Scientist: The target is the bacillithiol system redox-active protein YtxJ from Ignavibacteriota.

Target sequence: MQENQINIAPIQNLQEESFRQLLVEPIVVLYKHSPSCGVSLFAQSEILQFALKHTEIPVYQVDVLRQRPLSTLIATETGIPHKSPQVILLREGKPLWNTSHFKIRATTLADVIAKV

Starting nanobody, numbered sequentially like the target: QVQLVESGGGVVQTGDSLMLSCTVSGHIPGVILEGWFRQTPRKQREFVAAIEVYFGIEIYGNSVKGRFTVSRDNAKNMVYLRMNSLKPEDTAVYFCAVLTLELNDDGQGEWYYYWGQGTQVTVSS

The two are predicted to dock like this:
Amino acid sequence: MQENQINIAPIQNLQEESFRQLLVEPIVVLYKHSPSCGVSLFAQSEILQFALKHTEIPVYQVDVLRQRPLSTLIATETGIPHKSPQVILLREGKPLWNTSHFKIRATTLADVIAKV
Amino acid sequence: QVQLVESGGGVVQTGDSLMLSCTVSGHIPGVILEGWFRQTPRKQREFVAAIEVYFGIEIYGNSVKGRFTVSRDNAKNMVYLRMNSLKPEDTAVYFCAVLTLELNDDGQGEWYYYWGQGTQVTVSS
Repeated sequence: MQENQINIAPIQNLQEESFRQLLVEPIVVLYKHSPSCGVSLFAQSEILQFALKHTEIPVYQVDVLRQRPLSTLIATETGIPHKSPQVILLREGKPLWNTSHFKIRATTLADVIAKV
Repeated sequence: QVQLVESGGGVVQTGDSLMLSCTVSGHIPGVILEGWFRQTPRKQREFVAAIEVYFGIEIYGNSVKGRFTVSRDNAKNMVYLRMNSLKPEDTAVYFCAVLTLELNDDGQGEWYYYWGQGTQVTVSS
């Protein structure tokens, strides 16, 4: 038995039915990922580096190819046009900041979170 | 079955060095990261150091950067943590960890940690 499931993974996959629960969180990082895309693999590594160092901040991943309805819902509800890869910072459900592609960096995320 | 077995823990003095090893056995699909966490009583596990496997990027927690080095030996399927300039604050149980992104039956990725049993490191003043 893997007795080690007592900790939440640094990144969680977001399900559509859970999205509205995020809207009441003080701070949430949403990361839109496109599988097998080199730019997305780079971004995922940066998001992982951030998440490992900021365990107090919930980080959710969305697979934009396998979860298209959720990806669309996020764009509609936040008013942030869809991009992939993309990271969006929400504060109590409101988008405070976002970036995409090679601009997704762990250090930038840390700087933005420090200003909130 | 998957097993992660740590070794190398012990009691040392401030300023000493120590190397931890982890043997990873069994098949683990979807490995993203291999590394080390630590835990003291009444605190959550703290990230120490890891290697992201796709790009080979070494990641270090702020409290250990510059003092600890993570490495791996692919041929032996082992992960190492070299700890230099040890401080009493480094006293903890150290856990080997493997982070995976595994597809479930619906084709959705799920993130999992696999953990070892832990090895105690005690740094005396």

Colleague: All structures and effects on binding here are computed, not measured.

Scientist: What happens if the binder takes glutamine in place of Leu33, isoleucine in place of Tyr113 and threonine in place of Tyr114?

Colleague: Predicted binding is far weaker, and no reliable complex emerges. Originally, Leu33 in CDR1 meets target Leu48, while in CDR3 Tyr113 covers target Ala9 and Pro10 and Tyr114 grazes Asn4. Lost hydrophobic contact may be responsible.

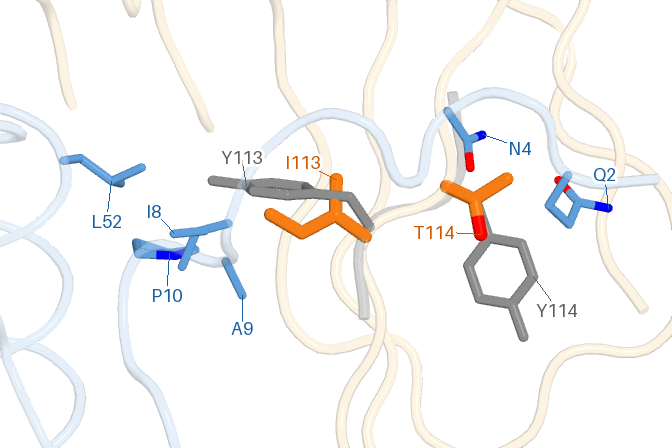
Ile113 and Thr114, overlaid on the earlier pose near target Asn4, Ala9 and Pro10, with old side chains gray, new ones orange and target residues blue. These views use one predicted model apiece and draw its polar contacts as dashes; the description keeps to bonds found in a majority of the models.

Scientist: And phenylalanine in place of Trp111, with glutamate in place of Tyr113?

Colleague: This ranks far worse, with no dependable pose. Trp111 in CDR3 spans target Ala9, Ile11, Gln12, Gln44 and Gln61. Shrinking it, or putting a charge beside the nonpolar Pro10, could undermine that patch.

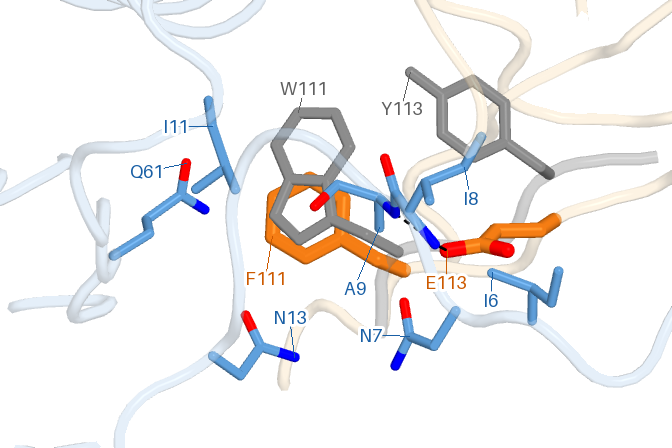
Phe111 and Glu113 near target Ala9, Ile11 and Gln61.

Scientist: What about isoleucine in place of Leu101 and asparagine in place of Gly107, both in CDR3?

Colleague: Predicted binding is about the same, so the baseline stays. Position 101 remains marginal, and 107 keeps its hydrogen bond to target Arg66, which uses the binder's backbone. Binder Gln108 gains a bond to target Gln15 without evident benefit.

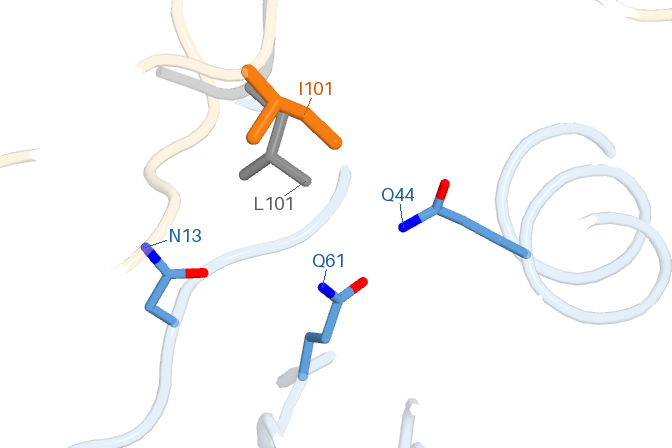
Ile101 near target Asn13, Gln44 and Gln61.

Scientist: Threonine in place of Leu99, and aspartate in place of Gly107?

Colleague: The pair is expected to reduce affinity sharply. Leu99 in CDR3 bridges target Pro10 and Leu48, whereas the shorter, more polar threonine only brushes Pro10. Asp107 retains the Arg66 bond, making leucine's loss the likelier cause.

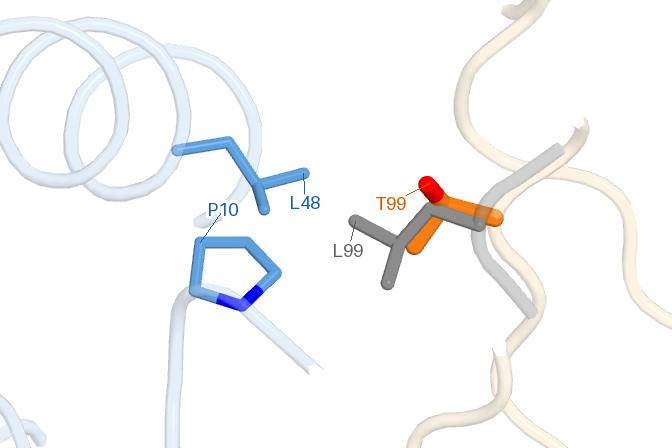
Thr99 with target Pro10 and Leu48.

Scientist: In CDR2, how about valine in place of Phe55 and tryptophan in place of Ile57?

Colleague: That ranks far worse and cannot be placed confidently. Phe55 lies against Leu41, Phe42 and Ser45 on a target helix, while Ile57 skims Ser45 and Gln49. Valine may cover too little, or tryptophan may crowd the helix.

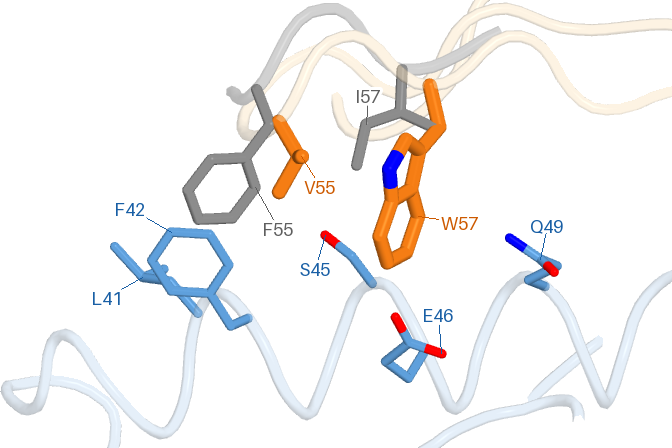
Val55 and Trp57 near target Leu41, Phe42, Ser45 and Gln49.

Scientist: Serine in place of Tyr112, with tryptophan in place of Tyr113?

Colleague: Expected affinity hardly changes, and neither is kept. Position 112 has no lasting target contact either way. Trp113 gives up target Ala9 but still covers Pro10, suggesting another aromatic ring can serve.

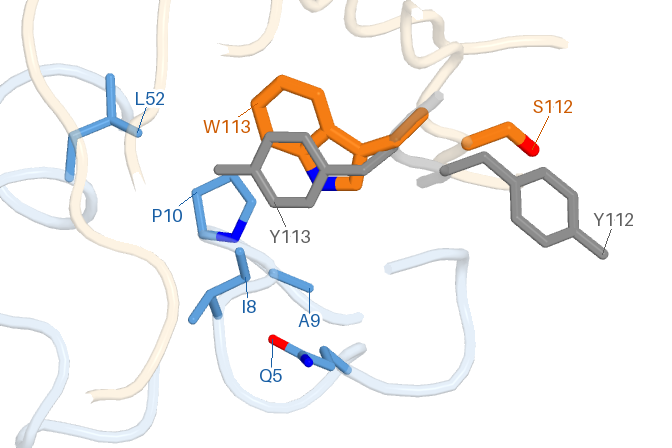
Trp113 and Ser112 near target Ala9 and Pro10.

Scientist: In CDR3, what of glutamine in place of both Asp106 and Gly109?

Colleague: Predicted binding is stronger, and this becomes the baseline. Position 106 still makes no steady contact, and 109 keeps its backbone bond to target Asn13. Binder Gln108 trades contact with target Gln67 for the Gln15 bond. That bond brought no evident gain earlier, so the contacts leave this improvement unexplained.

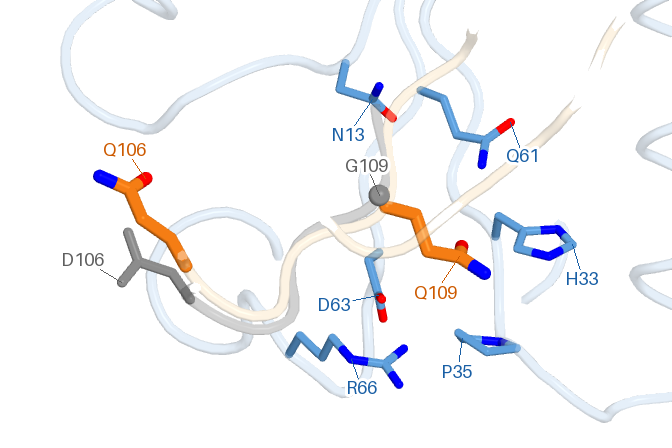
Gln109 and Gln106 near target Asn13, His33, Gln61 and Arg66.

Scientist: Next, leucine in place of Phe55 and glutamine in place of Gly107?

Colleague: It ranks level with the baseline, which stands. Leu55 keeps only target Ser45, and the Arg66 bond survives. Binder Leu33 and Leu99 lose target Leu52 and Leu48 respectively, while Gln109 gains target Pro35. The ring at 55 appears dispensable in this combination.

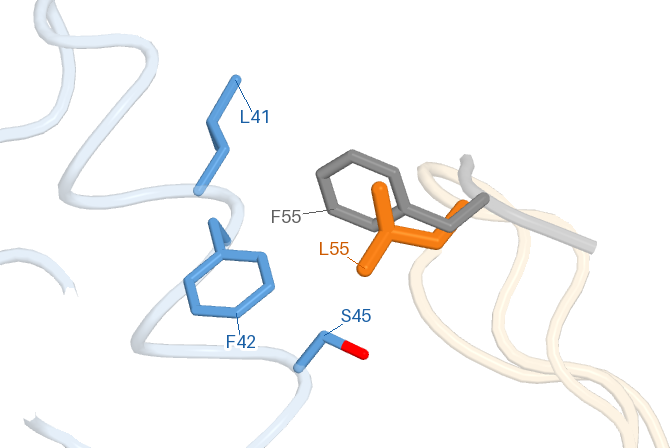
Leu55 with target Leu41, Phe42 and Ser45.

Scientist: Suppose we take valine in place of Ile32, leucine in place of Gln108 and tyrosine in place of Trp111?

Colleague: This is expected to be a stronger binder, and all three carry forward. Leu108 exchanges the Gln15 bond for packing against target Asn13, Asp63, Arg66 and Gln67, plausibly using their side-chain carbons. Tyr111 keeps target Ile11 and swaps Gln44 and Gln61 for the nonpolar Pro10 and Leu48. Position 32 in CDR1 stays peripheral, and binder Gln109 gains a bond to target His33. Better hydrophobic burial may help, though no substitution is isolated.

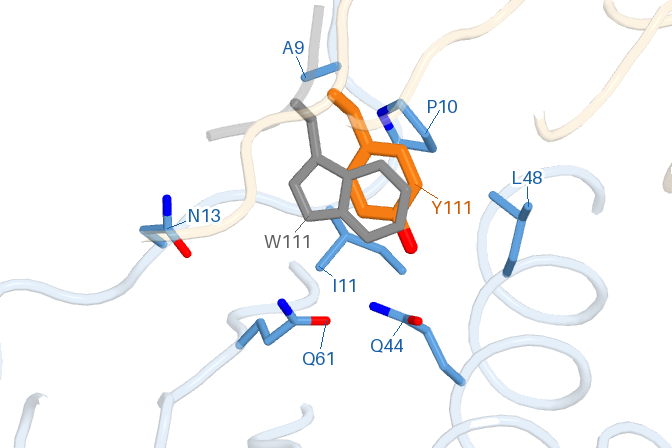
Tyr111 among target Pro10, Ile11, Gln44 and Leu48.

Scientist: Then arginine in place of Leu108, threonine in place of Gln109 and leucine in place of Tyr113?

Colleague: Predicted binding is much weaker, and the pose moves. Arg108 leaves leucine's site for target Gln15, perhaps repelled by Arg66. Thr109 keeps the Asn13 bond but trades target His33 and Gln44 for Asp63. Leu113 loses Pro10, and binder Leu99 loses Leu48, so several supports go together.

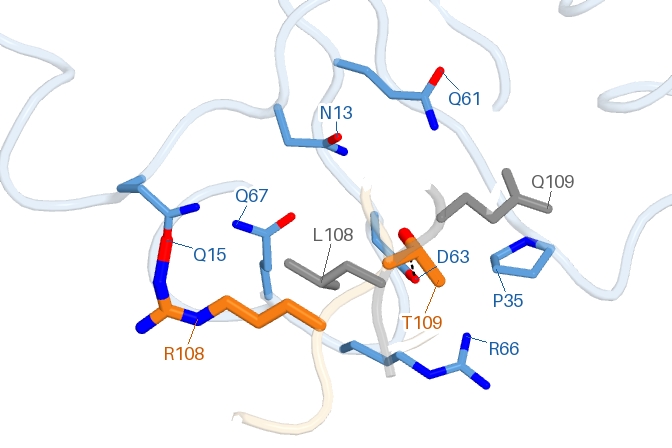
Arg108 and Thr109 near target Gln15, Asp63 and Arg66.

Scientist: Arginine in place of Ile57, and phenylalanine in place of Leu101?

Colleague: Expected affinity is essentially unchanged, so both are dropped. Arg57 replaces packing against target Gln49 with a salt bridge to Glu46, while position 101 loses its faint touch on Gln44. Binder Ile59 loses target Lys53 and Gln109 loses His33, possibly offsetting the bridge.

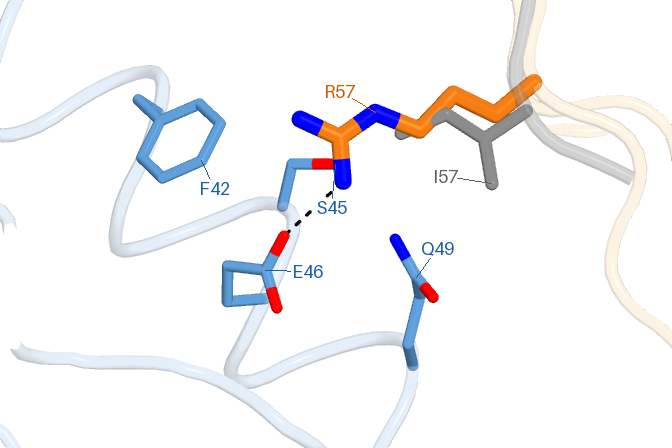
Arg57 near target Glu46 and Gln49.

Scientist: What about proline in place of Leu108 and leucine in place of Tyr111?

Colleague: Together they are expected to reduce affinity greatly, and the binder shifts. Pro108 retains only target Asp63 and Gln67. Leu111 keeps Ile11 and gains Gln61 and a backbone bond to Asn13, but abandons Pro10 and Leu48. Binder Gln109 loses its Asn13 and Gln44 bonds. Proline's rigidity or the missing ring may rearrange the loop.

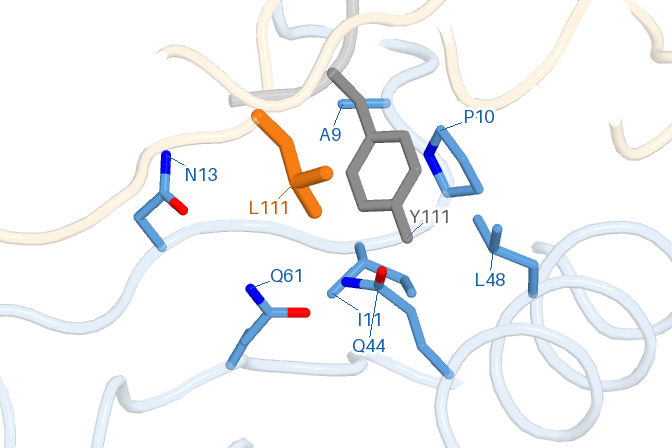
Leu111 near target Pro10, Ile11, Asn13 and Gln61.

Scientist: And isoleucine in place of Tyr54, with asparagine in place of Glu102?

Colleague: That ranks better and becomes the baseline. Position 54 in CDR2 loses its contact with target Leu41, and 102 in CDR3 has no steady partner before or after. The contacts do not account for the gain.

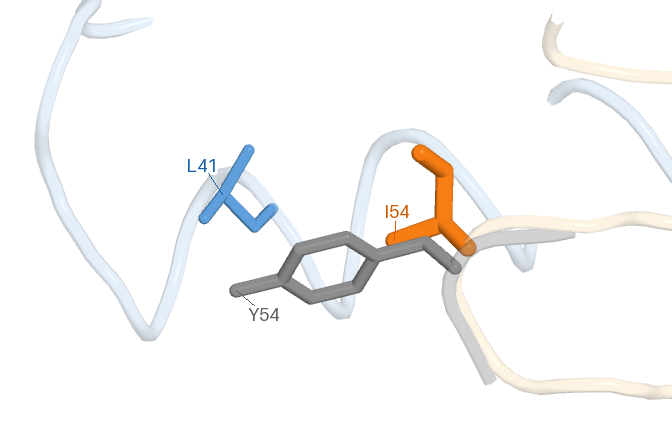
Ile54 with target Leu41.

Scientist: How does proline in place of Ile57 fare, with arginine in place of Leu99 and phenylalanine in place of Tyr111?

Colleague: It is expected to be a far weaker binder, with no trustworthy pose. In the baseline, Ile57 meets target Gln49, while Leu99 and Tyr111 share Pro10 and Leu48. Burying arginine there is probably costly, though proline could distort CDR2 and tyrosine's hydroxyl could matter.

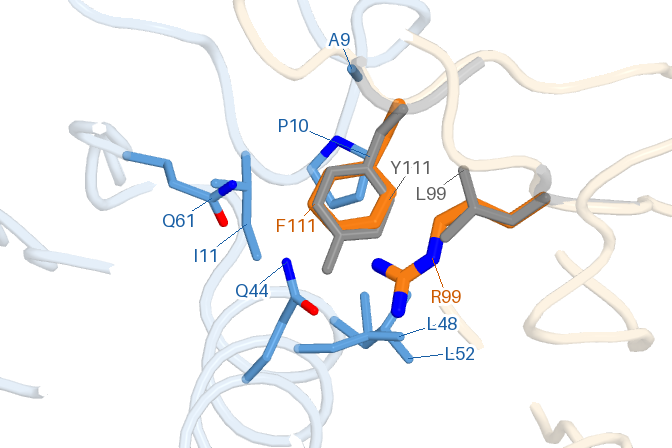
Phe111 and Arg99, overlaid on the earlier pose near target Pro10, Ile11 and Leu48.

Scientist: Isoleucine in place of Leu99, and tyrosine in place of Gly107?

Colleague: Predicted binding is weaker. Tyr107 turns glycine's light touch on target Arg66 into packing and a backbone bond. However, Ile99 loses Pro10 and Leu48, merely grazing Leu52, and binder Gln109 loses a bond to target Gln61. Leucine's shape may matter as well as its hydrophobicity.

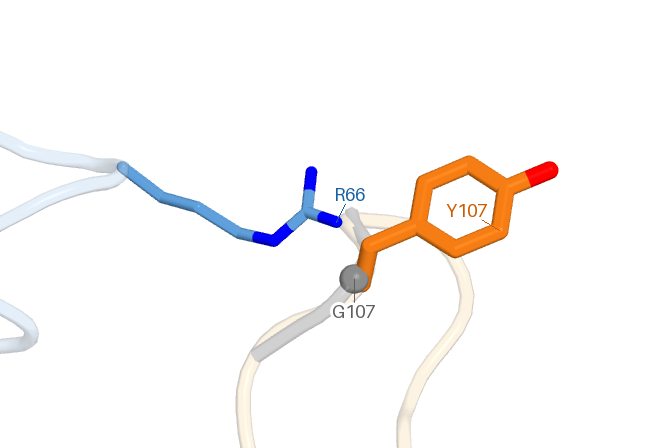
Tyr107 with target Arg66.

Scientist: Which design comes out best?

Colleague: The baseline from the Ile54 and Asn102 step, which also carries Val32, Gln106, Leu108, Gln109 and Tyr111. It ranks far better than the start, with a confidently predicted interface.

Final sequence: QVQLVESGGGVVQTGDSLMLSCTVSGHIPGVVLEGWFRQTPRKQREFVAAIEVIFGIEIYGNSVKGRFTVSRDNAKNMVYLRMNSLKPEDTAVYFCAVLTLNLNDQGLQEYYYYWGQGTQVTVSS

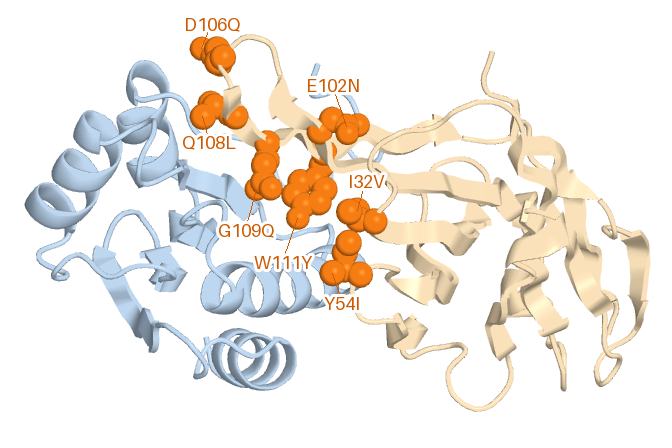
The whole final complex, with the target pale blue, the binder pale orange and changed side chains as orange spheres.

Scientist: So what does this target want from a binder?

Colleague: The predictions favor hydrophobic cover over target Pro10, Ile11 and Leu48, supplied by binder Leu99, Tyr111 and an aromatic residue at 113. They also favor Leu108 against target Asp63, Arg66 and Gln67, with Gln109 hydrogen bonding to Asn13, His33, Gln44 and Gln61. Binder Leu33, Phe47, Phe55, Ile57 and Ile59 add largely nonpolar side chains along the target helix from Leu41 to Lys53. Positions 101 and 112 appear tolerant.

The predictions argue against replacing Leu99, putting arginine or proline at 108, or removing the ring at 111 or 113. Because substitutions come in groups, each individual preference remains an inference.